# Mutating a minibinder against a SnoaL-like protein

Target, a SnoaL-like domain-containing protein: MQNNSITEIQQQLEKYFDGLYFCDVDKLQDVFHSDATYINATDEPMLKLDMDTYFSIVEKRISPASQNQLRQDKVIAINLIHDQLAIVHVECVIEPKYFYDALTLVQKQGEWKIISKVIHYQLLAD

Starting minibinder, 67 residues: RASLTVPQPLPEPGLYLVVDWDPDGEITVSVEADDDDSEEDRERARRYYAENPDEIARYVDSIINPN

A model of the two together, with the target as the first chain:
């Protein structure tokens, strides 16, 4: 029988990827905990955003969907810890960048939410 | 459409990259000093902007296009 926590995390990750691809802040707000942080670990100094700022920027971002970009979303690993905590590795492409996302999710009141998003990116090869 | 301002610290102490979206979505970029009561600090900010165009372009892109 399938683990309900894994299934729920996978559903949240699908919403996360859709949120990014369409710049759909309503979907992203459903996936992120309001106290979550976004950190870009590639650039120095590290860019650190709270959720209000992150969502405001995404709302203004030109969406990959509007540019007909190819969806290249991947769930690499879900490491579940006692139905309370999950360490998740996902990857996606938003041209011209390839993103590696380290996501920490927590379960609160029966819902899985991202509490930390740390990313590394590389520029895609020609 | 609301305006948005995102300040980001730069490696040089006391300087910030500021990215602004106006209500029409047009973006402006500046380098500012957090203690700007002197012409020296304003000159530091202008010099940093002029001397680091590739670094600033990379920071700007990371601010306006987070995944």
């Amino acid at each position: 029988m399938q683990n309900n926590s894994i299934t729920e995390i996978q559903q949240q990750l699908e919403k996360y990827f859709d949120g990014l691809y369409f710049c759909d802040v309503d979907k992203l707000q459903d996936v992120f905990h309001s106290d979550a942080t976004y950190i870009n670990a590639t650039d120095e100094p590290m860019l650190k955003l709270d959720m209000d700022t992150y969502f405001s920027i995404v709302e203004k971002r030109i969406s990959p969907a509007s540019q007909n970009q190819l969806r290249q979303d991947k769930v690499i690993a879900i490491n579940l810890i006692h139905d309370q905590l999950a360490i998740v590795h996902v990857e996606c492409v938003i041209e011209p960048k390839y993103f590696y996302d380290a996501l920490t999710l927590v379960q609160k009141q029966g819902e899985w939410k991202i509490i930390s998003k740390v990313i590394h990116y590389q520029l895609l090869a020609d | 459409r609301a305006s948005l301002t995102v300040p980001q610290p730069l490696p040089e102490p006391g300087l910030y990259l500021v990215v602004d979206w106006d209500p029409d979505g047009e973006i402006t970029v500046s380098v500012e000093a957090d203690d700007d009561d002197s012409e020296e600090d304003r000159e530091r900010a202008r010099r940093y902007y002029a001397e680091n165009p590739d670094e600033i372009a990379r920071y700007v892109d990371s601010i306006i296009n987070p995944n």

The site spanned a helical face of the target (including Ser56, Ile57 and Lys60), the loop from Asp43 to Met46, and strand residues such as Tyr38, Leu47, Lys97 and Phe99. The binder met it mainly with its first strand, second helix and C-terminal tail.

Every structure and binding outcome here was computed, not measured. Each trial was compared with the parent sequence, the best design up to that point.

## The first strand and the tail

In trial 1, L4F+N65D was a large predicted setback. Binder Phe4 lay against target Ser56, Ile57 and Lys60, as leucine had, and Asp65 turned a glancing contact with target Arg61 into a salt bridge. Binder Val6, however, lost its contact with target Ile57. The bulkier ring may have disturbed the strand, but the two mutations could not be judged separately.

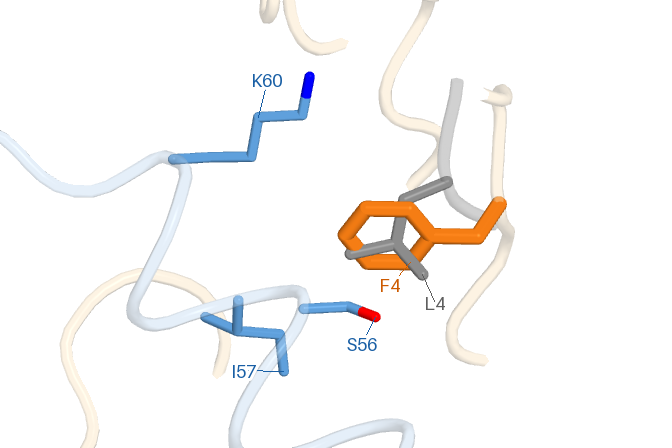
L4F beside target Ser56, Ile57 and Lys60, with the old side chain gray, the new one orange and target residues blue. In every panel, a dashed line is a polar contact in that particular model; some don't hold up in repeat predictions, and the text doesn't count them.

Bearing P11N+N67K, the binder of trial 2 was predicted to bind much less strongly. Binder Pro11 had rested on target Pro45, whereas Asn11 only grazed Glu44. Lys67 kept the backbone hydrogen bonds and the contact with target Phe99, and reached Leu20, Cys92 and Ile94, but lacked asparagine's side-chain bonds to Tyr38 and Asp101. Binder Leu4 also left the target helix. Burying a charge among nonpolar residues may have added to the cost, which new contacts from binder Ser62 and Asn65 did not offset.

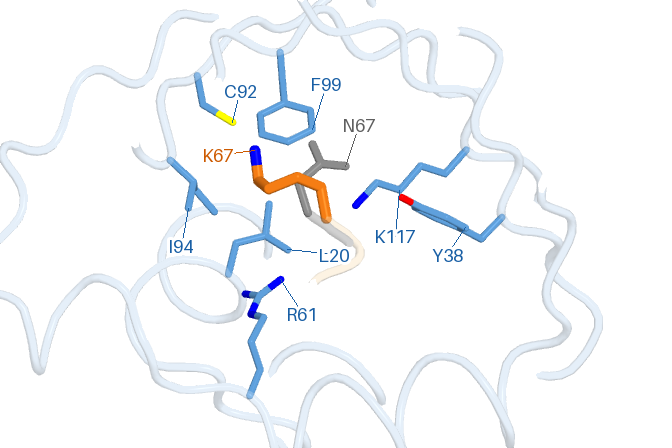
N67K among target Leu20, Tyr38, Arg61, Cys92, Ile94, Phe99 and Lys117.

With L4V, in trial 3, the binder was expected to rank below the parent sequence. Leucine had packed against target Ser56, Ile57 and Lys60, while valine merely brushed these and Thr53. Shorter by one carbon, it probably lacked the reach to cover this face of the helix.

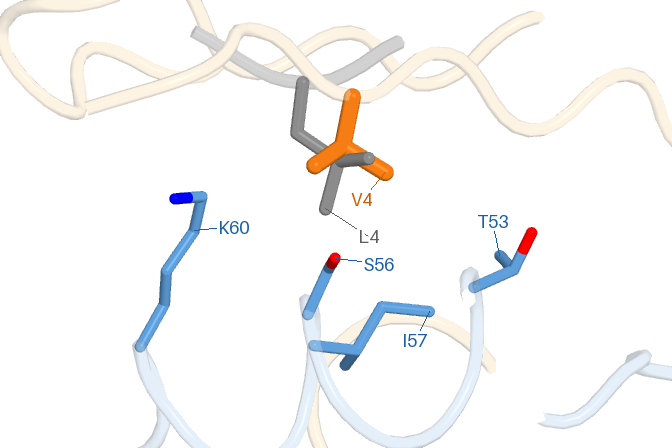
L4V opposite target Thr53, Ser56, Ile57 and Lys60.

Trial 4, Q8K, pointed to a large loss of predicted affinity. Binder Gln8 had lain against target Leu47 and hydrogen-bonded to the Met46 backbone. Lysine instead bonded to the backbone of target Glu44 and leaned on Pro45, while binder Leu4 traded its usual partners for target Thr53. The longer, charged side chain appeared to shift the strand's seating.

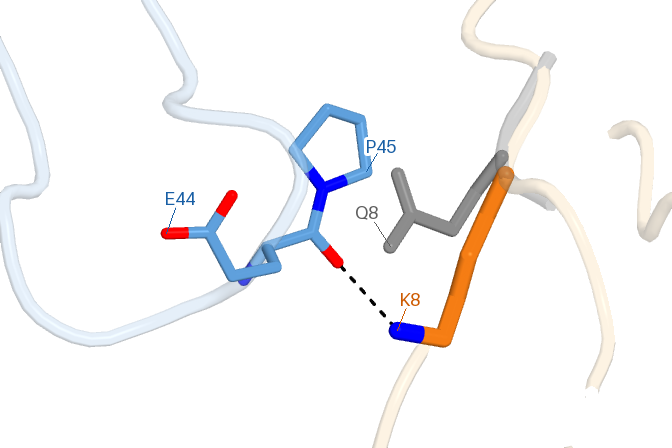
Q8K near target Glu44 and Pro45, with the old binder laid onto the new pose.

In trial 5, P9A+I64Q greatly hindered predicted binding. Binder Pro9 had only skimmed target Pro45, and Ile64 had done the same at Ile57 and Arg61. The mutant could not be placed reliably on the target. Such light contacts did not explain the result, though proline's rigidity or isoleucine's nonpolar bulk may have supported the binder's own shape.

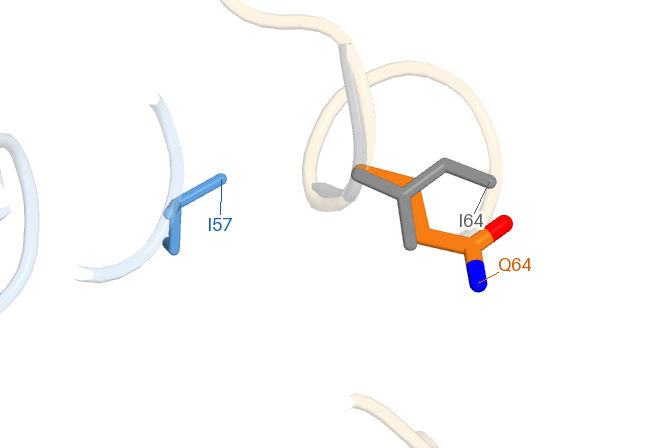
I64Q near target Ile57.

## The second helix and neighbouring loops

Trial 6, D34E+Y59R, was a predicted improvement and became the parent sequence. Binder position 34 made no lasting target contact with either residue. Tyr59 had covered target Asp43, Glu44 and Pro45, and Arg59 kept only the hydrogen bond to the Glu44 backbone. A positive charge plausibly suited this acidic loop, but no new salt bridge appeared and neither mutation was tested alone.

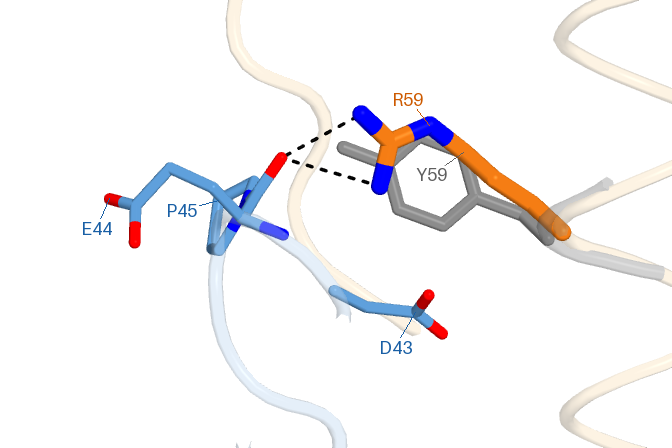
Y59R beside target Asp43, Glu44 and Pro45.

Carrying P66Y+N67E, the binder of trial 7 was modelled as binding far more weakly. Binder Pro66 had nestled against target Tyr38, Tyr54 and Ile57, while Asn67 hydrogen-bonded through its side chain to Tyr38 and Asp101 and through its backbone to Tyr54 and Lys117. The mutant had no dependable pose. Tyrosine may have been too large for the proline's place, and glutamate may have been repelled by target Asp101.

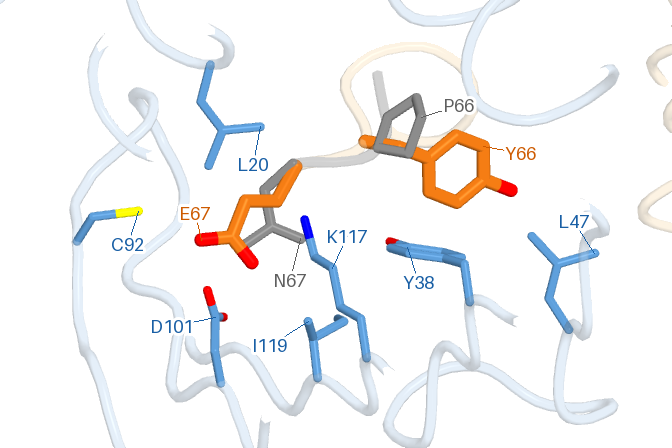
P66Y+N67E with target Leu20, Tyr38, Leu47, Cys92, Asp101, Lys117 and Ile119.

With S62N, in trial 8, the binder was predicted to rank above the parent sequence, and the mutation was carried forward. Serine had hydrogen-bonded to target Asp43. Asparagine kept that bond, added bonds to target Lys97 and Tyr121, and packed against the tyrosine. Its longer amide, able both to donate and to accept hydrogen bonds, probably linked polar groups that the short hydroxyl could not readily span.

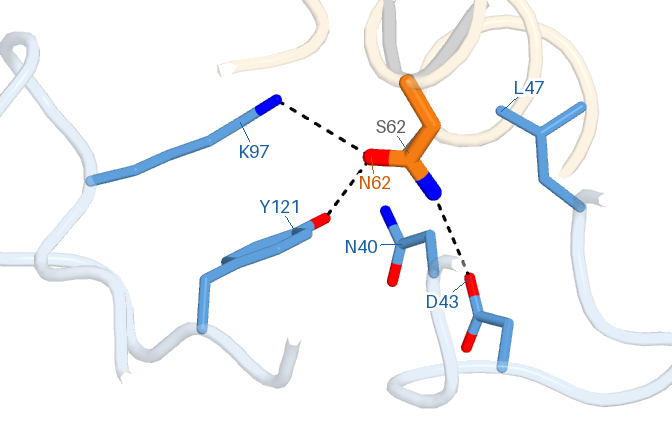
S62N among target Asn40, Asp43, Leu47, Lys97 and Tyr121.

For P11M+I63F, trial 9, the prediction was a steep drop in affinity. Binder Met11 touched target Glu44 as well as Pro45, while Phe63 left isoleucine's partner, target Leu47, for Leu49 and Ile57. Binder Arg1 and Asp22 gained contacts with target Glu59 and Lys60, respectively. Along the first strand, however, Leu4 lost target Lys60, Val6 lost Ile57, and Gln8 lost its hydrogen bond, by then made to the Pro45 backbone. Either larger side chain may have displaced the strand.

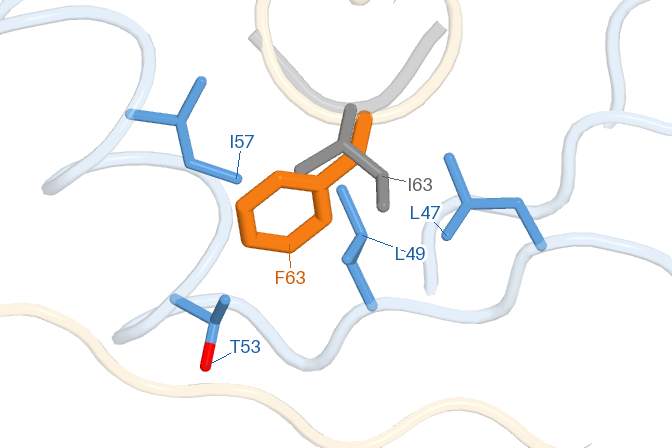
I63F beside target Leu47, Leu49, Thr53 and Ile57.

## The first strand and the surrounding scaffold

In trial 10, Q8N+D24Q was predicted to be neutral for binding, and the parent sequence was retained. Binder Asn8 stayed against target Leu47 but lacked glutamine's hydrogen bond to the Pro45 backbone. Position 24 had no stable target contact before or after. The bond from position 8 therefore seemed dispensable.

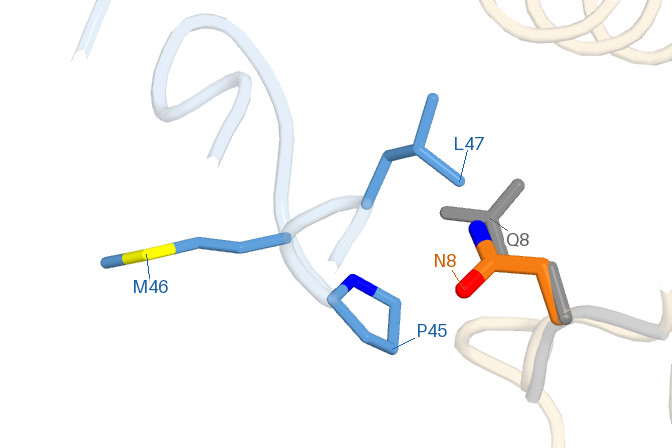
Q8N beside target Pro45, Met46 and Leu47.

Trial 11, P7R+Q8N, also amounted to a neutral change in the prediction. Neither proline nor arginine at binder position 7 engaged the target, and Asn8 again kept only target Leu47. Binder Val6 lost target Ile57 at no evident cost, suggesting that the same loss did not by itself explain trials 1 and 9.

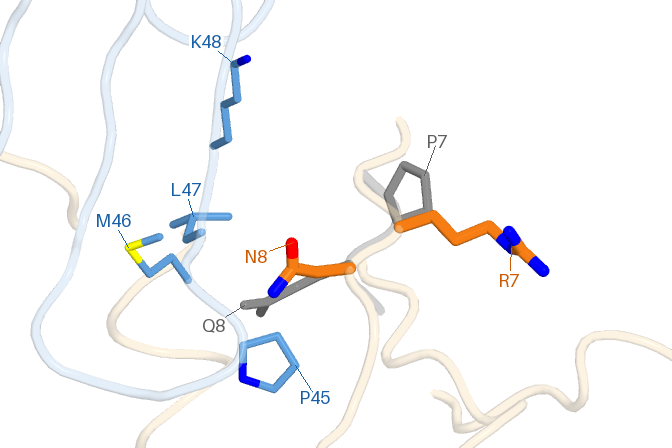
P7R+Q8N near target Pro45, Met46, Leu47 and Lys48.

Bearing D37A, the binder of trial 12 was expected to bind with about the same strength. This binder loop position made no steady contact with the target as either residue, so removing its charge probably mattered little at the interface.

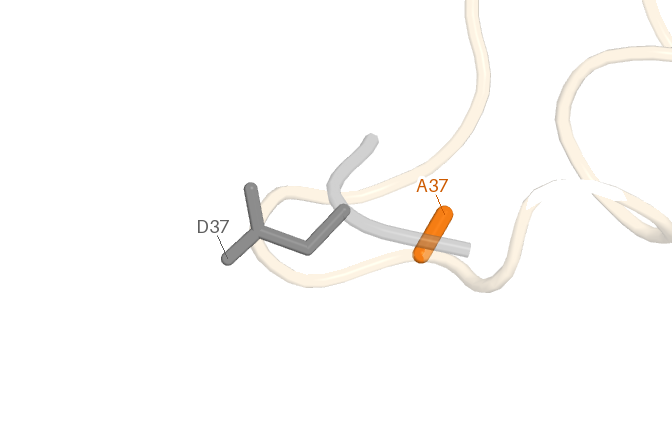
D37A, with the old binder laid onto the new pose and no target residue close enough to draw.

With R1G+Q8N, in trial 13, the binder's predicted rank was alongside the parent sequence. Binder position 1 held no lasting contact before or after, and Asn8 behaved as it had earlier. Binder Asn62 lost its hydrogen bond to target Lys97, which suggested that its advantage did not rest on that bond alone.

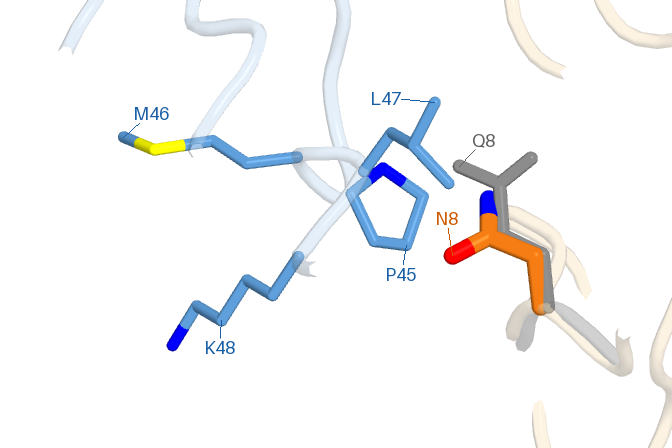
Q8N with target Pro45, Met46, Leu47 and Lys48.

Trial 14, A50E, indicated little change in predicted affinity. The mutation added a charge to the binder's first helix, where neither alanine nor glutamate found a target partner.

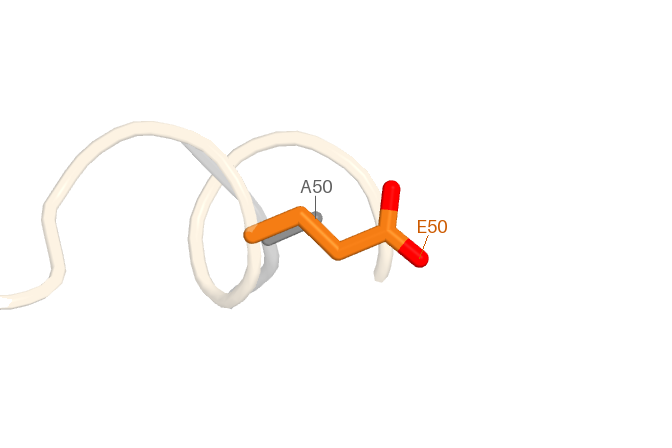
A50E, with no target residue close enough to draw.

In trial 15, E26R neither helped nor hindered predicted binding appreciably. It reversed a charge on the binder's third strand, at a position that stayed out of regular contact with the target.

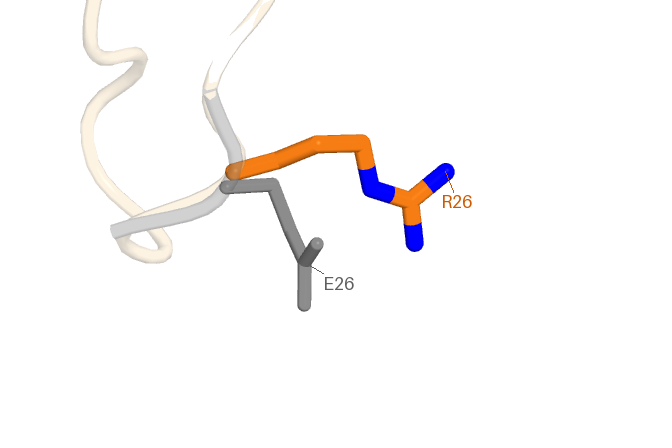
E26R, with no target residue near enough to be shown.

For trial 16, S3P+E55D, the computed result was again neutral. Binder Ser3 had only grazed target Lys60, and proline gave up that contact. Position 55, in the binder's second helix, kept its charge and still had no target partner. None of the mutations from trials 10 to 16 was carried forward.

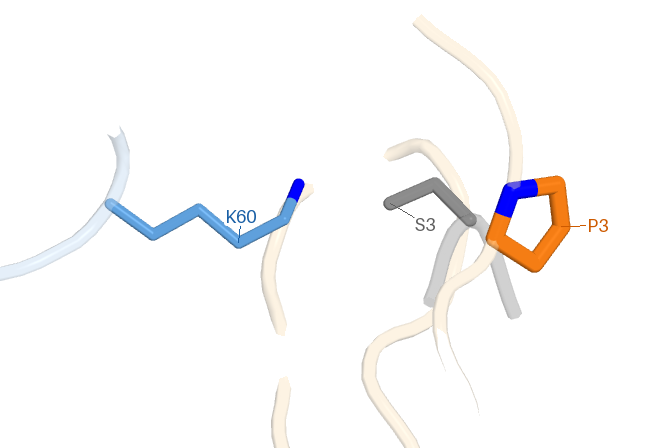
S3P near target Lys60.

## The contacts with target Lys97 and Arg61

Carrying D61Y+N65D, the binder of trial 17 was predicted to bind less strongly. Binder Asp61 had formed a salt bridge with target Lys97, which tyrosine scarcely reached. Binder Asp65 paired with target Arg61, as in trial 1. The new ion pair may not have compensated for the lost one, but N65D appeared in both poorer designs and could itself have been unfavorable.

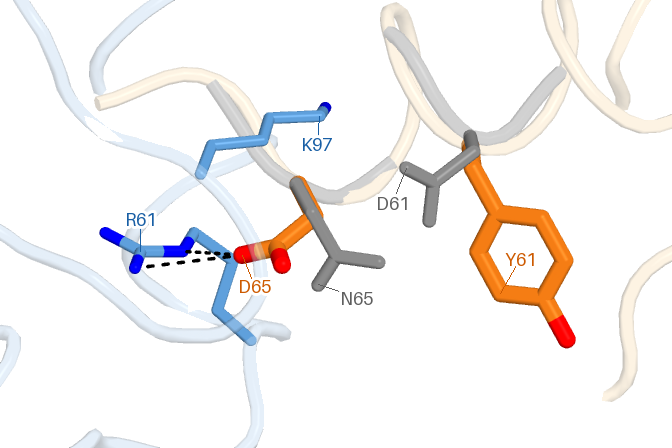
D61Y+N65D beside target Arg61 and Lys97.

## The interface as a whole

The best design carried D34E+Y59R+S62N. It was predicted to bind better than the starting design, with a confidently modelled interface.

Final sequence: RASLTVPQPLPEPGLYLVVDWDPDGEITVSVEAEDDDSEEDRERARRYYAENPDEIARRVDNIINPN

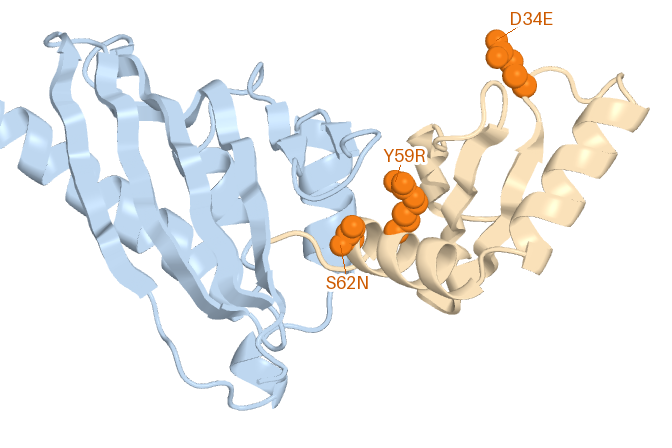
The final complex, with the target pale blue, the binder pale orange and the side chains that differ from the start as orange spheres.

Around the target's Asp43 loop and Lys97, the predictions favored polar side chains of suitable reach and charge. The clearest case was binder Asn62, linking target Asp43, Lys97 and Tyr121. Beside it, binder Arg58 paired with target Asp43 and Asp61 with Lys97. Arg59 bonded to the target's Glu44 backbone, although its benefit was never separated from that of D34E.

On the target helix, the predictions favored a medium-sized nonpolar residue, binder Leu4, against Ser56, Ile57 and Lys60, with binder Trp21 alongside. Target Leu47 was covered by binder Ile63 and an uncharged amide at position 8, either glutamine or asparagine, and target Pro45 by binder Pro11. In the tail, the favored designs kept compact Pro66 against target Tyr38, Tyr54 and Ile57, and neutral Asn67 bonded to Tyr38 and Asp101.

The predictions argued against valine at binder position 4 and lysine at position 8. Less certainly, because the mutations came in pairs, they disfavored aromatic rings at 4, 61, 63 and 66, charges at 65 and 67, and replacing Pro9, Pro11 or Ile64. New contacts did not improve predicted binding when established ones along the first strand were lost with them.